User: The target is a transmembrane protein from Rhodanobacteraceae, possibly just one domain of it: MLVLGSGYIAAFVFFRTHSEDFVARQIDARALDYACANRLSPPAELRFASGSADLALLGTGWNQADTDGLWSRDADASLMLCAPAGRDLLLDLRLHSFVARRHPAVDVTLLANGTMLGQWRTRVGQNRIDEQVRIPATLIGDGRIKLTFRVDTPASPRVMRTGPDMRRLGIFVSQLKILPAPER

The starting binder is this nanobody: EVQLVESGGGLVRAGGSLRLSCAASLRTLKSKNYIVGWFRQDPGKEREFVAAIYWNNGKTSYPDSVKGRFTISKDNARNAVYLQMNNLKPEDTAVYYCAVGLNWRSYAGEFQYWGQGTQVTVSS

Predicted complex (target, then binder):
């Protein structure tokens, strides 16, 4: 949000690069602020259809929400959570990837605060991820959790010749369930 | 539940035109949030996207290979979709299929209902 008056043109090229990084950090920070103002009380269910309040938890890397949920757009797409400290959490994942004959396999990685929680290779005919993953209390720390959905090659149905959709698509998310983990 | 019947295929010389029709039983659909598309399959090749029209707003989409030559249109009263093909080339030779996709954005271009196809042959 830096505004440069008379100096703006002189620093244009340099500032443009750094302002993109700054904007990305601000988007994630605002989502985290919202998350912690609305701290989870597991068990909880988040929904990401158009119009849902939980869309405010989304950081960078997403397409605009569709009726039933949304597609990631970039290699990394972030979701901010704020949860009670001191206990492991379970995430129930129900995702699917975009695959096609010209784009037959996609690797999906889930990270929490930079640590990999799981990785799945999806393929034509087997592109769903219906898995439960644990977030250890040590990764949760004070309750602030950045989930990152990493997709190695988001792709466009239009470019893959499967349909008219020009958006880059990685994984589709409609809901996410967060459960307290049973003790050890 | 949705039935699709293509017609209008045939043999034509390069540079010529054809108009394909797709009669569709769209009344059985509760939502008008669907897309109708044309696809083609060349001999020995994969099926590929050719044209699409969104039923609710009439927006159209074409790949570069046919843009400017092909036009998709709809007739709401007859529940029909048309593909006008101009300046046809031998590489347009294929079986052309009509298809309907429900909630396509959530499923990334999946089409659930397909016709049986109509042959288009473009001779040199």
């Amino acid at each position: 949000m830096l505004v440069l008056g008379s100096g703006y043109i002189a620093a244009f090229v340099f500032f443009r690069t750094h302002s993109e990084d700054f904007v990305a950090r601000q988007i994630d920070a605002r989502a985290l602020d919202y998350a912690c103002a609305n701290r989870l009380s597991p068990p909880a269910e988040l929904r990401f259809a158009s119009g849902s309040a939980d869309l405010a938890l989304l950081g960078t890397g997403w397409n605009q929400a569709d009726t039933d949920g949304l597609w990631s757009r970039d290699a990394d797409a972030s979701l901010m959570l704020c949860a009670p400290a001191g206990r492991d959490l379970l995430l129930d994942l129900r995702l699917h990837s975009f695959v096609a004959r010209r784009h037959p396999a996609v690797d999906v990685t889930l990270l929490a605060n930079g640590t990999m929680l799981g990785q799945w290779r999806t393929r034509v005919g087997q592109n769903r991820i219906d898995e439960q993953v644990r977030i250890p209390a040590t990764l949760i720390g004070d309750g602030r959790i950045k989930l990152t959905f990493r997709v190695d090659t988001p792709a466009s149905p239009r470019v893959m010749r499967t349909g008219p959709d020009m958006r880059r698509l990685g994984i589709f998310v409609s809901q996410l369930k967060i459960l307290p983990a049973p003790e050890r | 539940e949705v039935q699709l019947v293509e017609s209008g295929g045939g043999l034509v010389r390069a540079g010529g035109s054809l108009r394909l029709s797709c009669a569709a039983s769209l009344r059985t659909l509760k939502s008008k949030n669907y897309i109708v598309g044309w696809f083609r399959q060349d001999p020995g090749k994969e099926r590929e996207f050719v044209a699409a029209i969104y039923w609710n707003n009439g927006k159209t989409s074409y790949p570069d290979s046919v843009k400017g030559r092909f036009t998709i249109s709809k007739d709401n009263a007859r529940n029909a979709v048309y593909l006008q093909m101009n300046n046809l080339k031998p590489e347009d030779t294929a079986v052309y299929y009509c298809a309907v996709g429900l909630n396509w954005r959530s499923y990334a271009g999946e089409f659930q209902y397909w016709g049986q196809g109509t042959q288009v042959t473009v001779s040199s």

Where do they meet?

Expert: The binder's framework, CDR1 and CDR2 gather around target Arg158 and the loop from Arg161 to Pro164, while framework Glu46 forms salt bridges with target Arg101 and Arg102. CDR3 reaches the target's aromatic Trp71, His96, Phe98 and Phe172 and acidic Asp66 and Asp165. Numbering is sequential along each chain, without an antibody scheme. All structures and binding effects here are computed, not measured.

User: What does p.Ser106Lys do in the binder's CDR3?

Expert: It is predicted to strengthen binding, and this mutant becomes the incumbent, the design on which further mutations are made. Lysine keeps serine's backbone hydrogen bond to target His96 and its contact with Phe172, and also lies against target Asp68 and His96. Binder Asn103 gains a hydrogen bond to Asp68. A long, positive side chain plausibly suits this mix of rings and an acid.

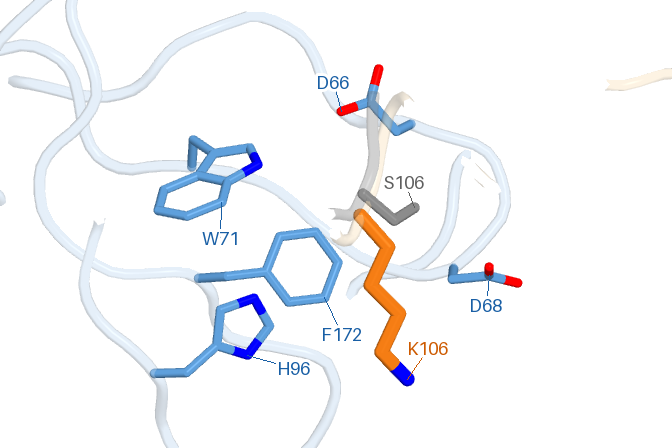
The p.Ser106Lys site, with the old side chain gray, the new one orange, and target Asp66, Asp68, Trp71, His96 and Phe172 blue. These views use one predicted model apiece and draw its polar contacts as dashes; the text counts only contacts that most of the models share.

User: And p.Tyr107Arg, next door?

Expert: Predicted affinity decreases, so tyrosine stays. Its ring rests on target His96, whereas arginine finds no lasting partner. Binder Asn103 and Lys106 also lose touch with target Asp68, suggesting that tyrosine helps position this stretch of CDR3.

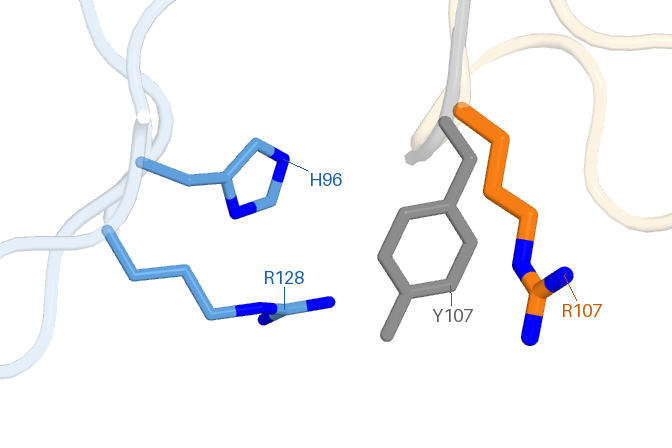
The p.Tyr107Arg site with target His96 and Arg128.

User: How does p.Glu110Ile fare?

Expert: This mutant comes out behind in the prediction and is dropped. The CDR3 glutamate only grazes target Asn127, and isoleucine makes no stable contact, so the contacts say little about why.

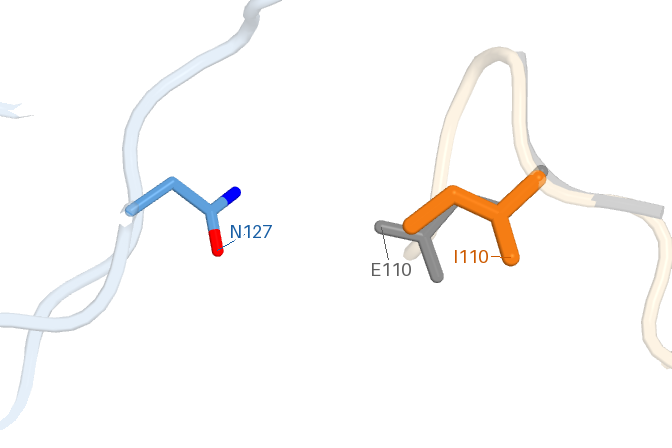
The p.Glu110Ile site with target Asn127.

User: What about p.Lys106Trp?

Expert: It is predicted to weaken binding greatly, and lysine remains. Where lysine fits against target Asp68, His96 and Phe172, the tryptophan mutant cannot be placed reliably on the target. Its broad, rigid ring may be too bulky here.

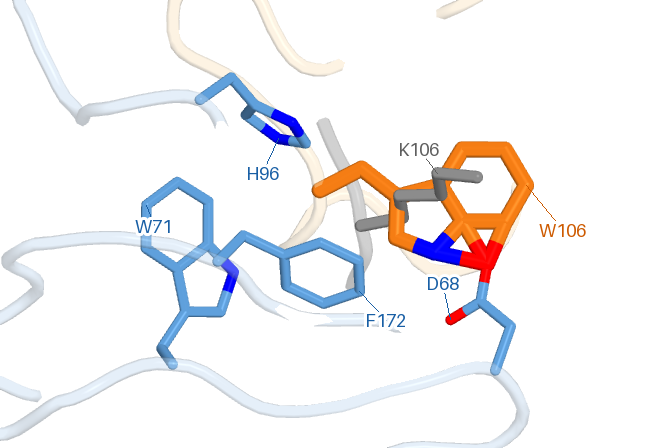
The p.Lys106Trp site with target Asp68, Trp71, His96 and Phe172.

User: In CDR2, what follows from p.Ser61Val?

Expert: The mutation is predicted to diminish binding and is set aside. Serine's hydrogen bond to target Arg158 gives way to nonpolar contact with target Pro164. Valine's packing apparently does not repay that loss.

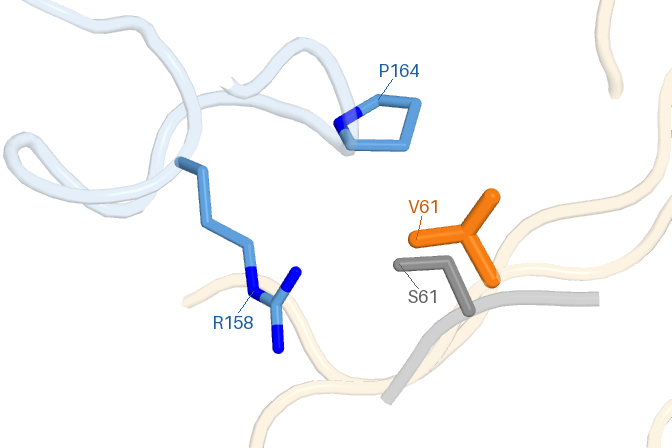
The p.Ser61Val site with target Arg158 and Pro164.

User: And p.Tyr54Asp, also in CDR2?

Expert: Predicted affinity increases, so Asp54 joins Lys106 in the incumbent. Tyrosine merely brushes target Pro164, and aspartate has no persistent target contact. No new interaction explains the gain, though an indirect effect on the binder's loop is possible.

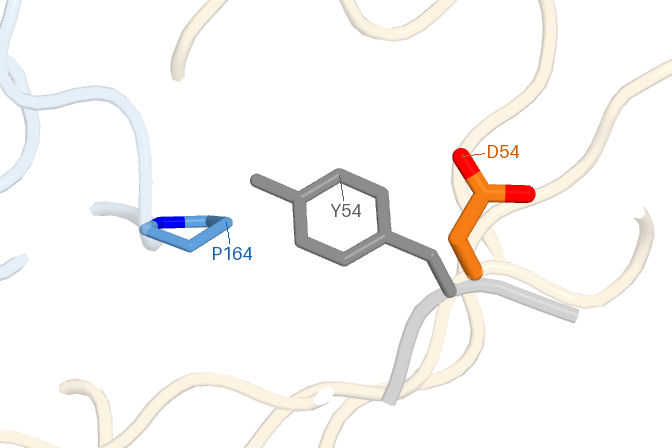
The p.Tyr54Asp site with target Pro164.

User: What happens with p.Arg105Leu in CDR3?

Expert: It comes out far behind in the prediction, so arginine is kept. In the incumbent, Arg105 lies against target Asp66, forms a salt bridge with it, and makes a backbone hydrogen bond to target Trp71. Leucine would relieve the close approach to positive target Arg167, yet the mutant has no trustworthy bound arrangement. The salt bridge probably outweighs that repulsion.

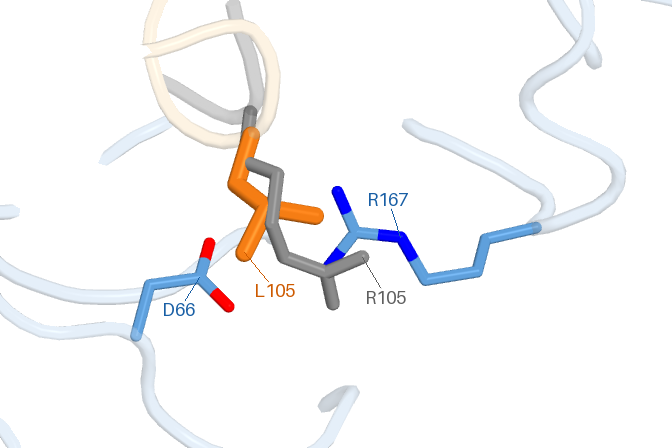
The p.Arg105Leu site with target Asp66 and Arg167.

User: How does p.Lys106Arg compare?

Expert: It is predicted to weaken binding, leaving lysine in place. Arginine retains the contacts with target Asp68 and Phe172 and the backbone hydrogen bond to His96, and even adds a salt bridge to Asp68. However, it stops packing against His96. Shape seems to matter here as well as charge.

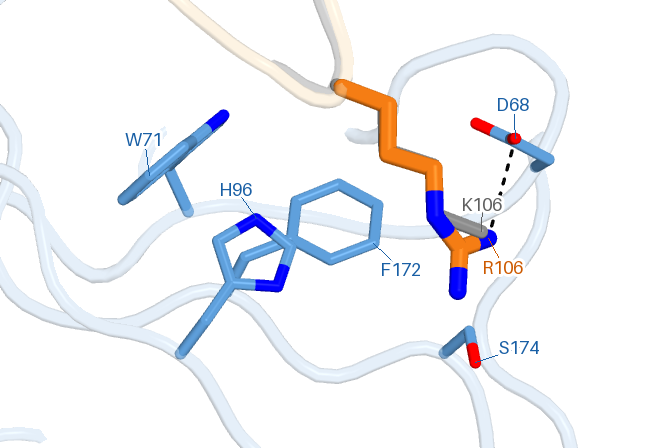
The p.Lys106Arg site with target Asp68, Trp71, His96, Phe172 and Ser174.

User: What does p.Ala52Ile do in CDR2?

Expert: Predicted affinity decreases, and alanine stays. Alanine sits against target Pro164, while isoleucine touches Gly163 too. The larger, branched side chain may crowd this target loop, so added contact need not mean a better fit.

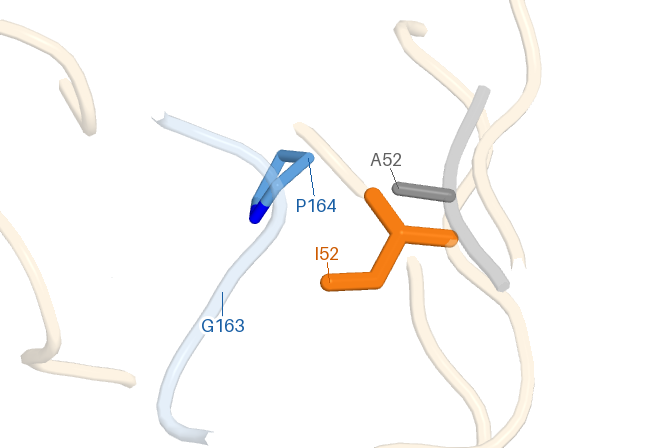
The p.Ala52Ile site with target Gly163 and Pro164.

User: And p.Ser61Phe?

Expert: This one is predicted to boost binding, and Phe61 enters the incumbent. Like valine, it exchanges the hydrogen bond to target Arg158 for contact with Pro164, but an aromatic face may cover the proline ring well enough to justify the trade. The gain comes despite binder Glu46 losing its salt bridge to target Arg102 and binder Trp104 losing contact with target Asp165.

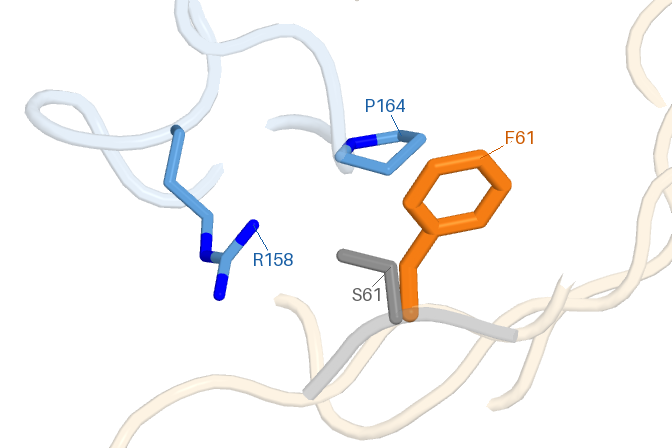
The p.Ser61Phe site with target Arg158 and Pro164.

User: What is the effect of p.Arg105Gly?

Expert: Predicted affinity decreases sharply, so the incumbent stands. Glycine keeps the backbone hydrogen bond to target Trp71 but loses the one to Arg167, along with the packing and salt bridge at Asp66. Elsewhere, binder Glu48 and Phe49 loosen their hold on target Arg161, and binder Asn103 loses its bond to target Asp68, although binder Glu46 regains its bridge to target Arg102. Together with the leucine mutant, this suggests that Arg105 anchors the wider interface.

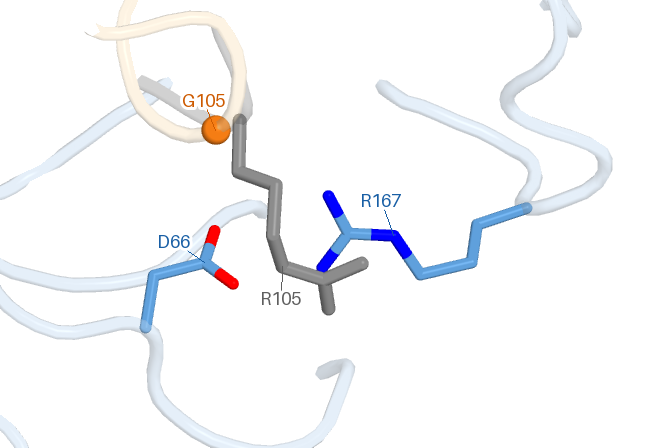
The p.Arg105Gly site with target Asp66 and Arg167.

User: What about its neighbor, p.Trp104Thr?

Expert: The mutation is predicted to diminish binding substantially and is discarded. Tryptophan leans on target Pro164 in the incumbent, whereas threonine holds no contact, and Ile35 in the binder's CDR1 also parts from that proline. The salt bridge from binder Glu46 to target Arg102 returns, but seems a poor substitute for nonpolar packing around Pro164.

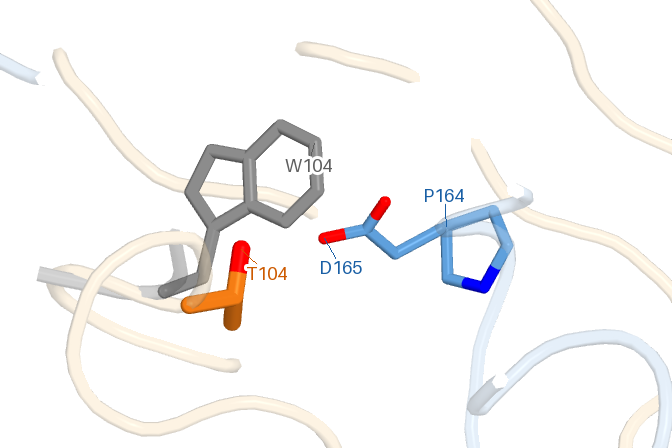
The p.Trp104Thr site with target Pro164 and Asp165.

User: How does the reversion p.Asp54Tyr fare with Phe61 present?

Expert: It comes out far behind in the prediction, so Asp54 is retained. Neither residue engages the target steadily, and the mutant even recovers the binder's Glu46 bridge to target Arg102 and its Trp104 contact with target Asp165. The preference for aspartate thus holds in both backgrounds, unexplained by the contacts.

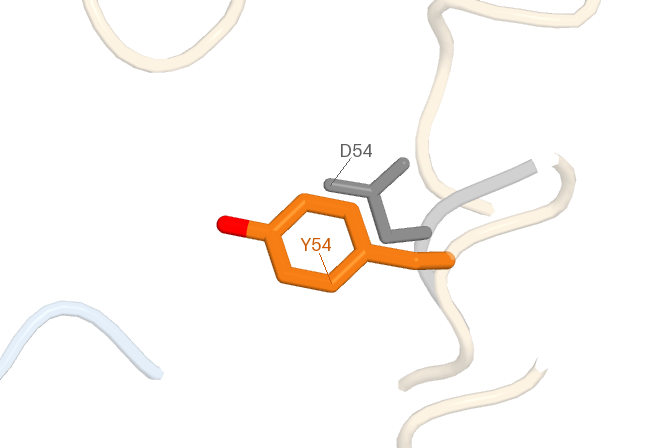
The p.Asp54Tyr site, with no target residue near enough to draw.

User: And p.Phe111Tyr in CDR3?

Expert: It is predicted to weaken binding severely, and phenylalanine stays. The original ring only skims target Thr162 and Gly163, yet with tyrosine no dependable model of the complex emerges. Perhaps the added hydroxyl lacks room or a hydrogen-bonding partner.

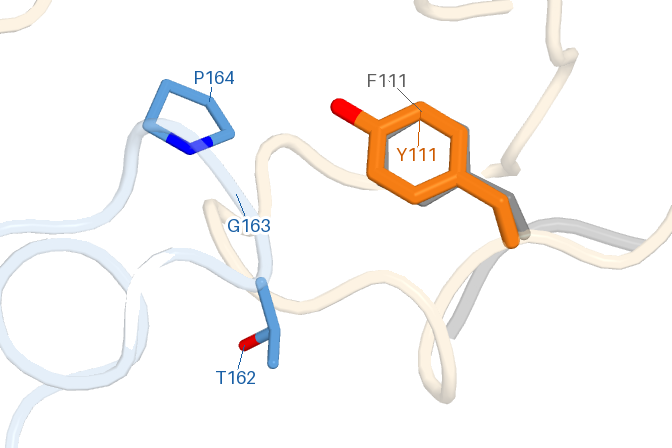
The p.Phe111Tyr mutant laid onto the earlier design's pose, with target Thr162, Gly163 and Pro164.

User: What does p.Gly101Gln do in the same loop?

Expert: Predicted affinity decreases steeply, so glycine is kept. Neither residue has a stable target contact, and binder Trp104 regains contact with target Asp165, which does not explain the drop. CDR3 may need glycine's small size or backbone freedom.

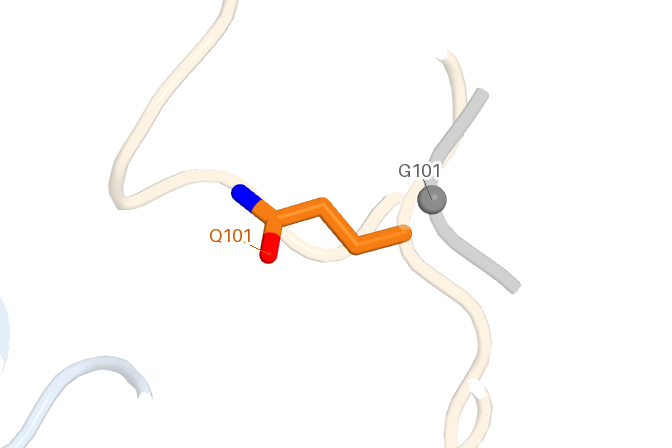
The p.Gly101Gln site, with no target residue close enough to show.

User: Which design is best overall?

Expert: The incumbent carrying p.Tyr54Asp, p.Ser61Phe and p.Ser106Lys comes out far ahead of the start in the prediction, with moderate confidence in its modeled interface. Its sequence is: EVQLVESGGGLVRAGGSLRLSCAASLRTLKSKNYIVGWFRQDPGKEREFVAAIDWNNGKTFYPDSVKGRFTISKDNARNAVYLQMNNLKPEDTAVYYCAVGLNWRKYAGEFQYWGQGTQVTVSS

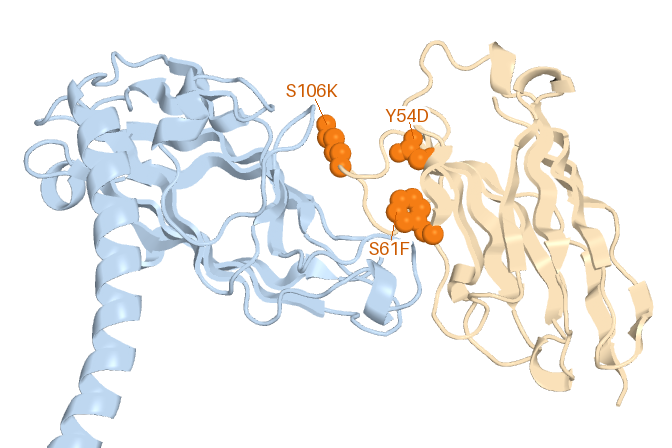
The whole final complex, with the target pale blue, the binder pale orange, and side chains that differ from the start as orange spheres.

User: So what does this target want from a binder?

Expert: The predictions favor positive CDR3 side chains beside the target's acids: Arg105 at Asp66, and Lys106 among Asp68, His96 and Phe172, with binder Tyr107 against His96. Around target Pro164, they favor the binder's aromatic Phe61 and Trp104 and small Ala52. Binder Ile35, Phe39 and Phe49 also line that target loop, while Glu46 and Glu48 pair with target Arg101 and Arg161, though no mutant tests these positions.

They also favor keeping binder Asp54, Gly101, Glu110 and Phe111, despite little or no direct contact. The changes they penalize most are leucine or glycine at binder position 105, tryptophan at 106, threonine at 104, tyrosine at 54 or 111, and glutamine at 101. An extra salt bridge or wider contact is not enough by itself, as arginine at 106 and isoleucine at 52 illustrate.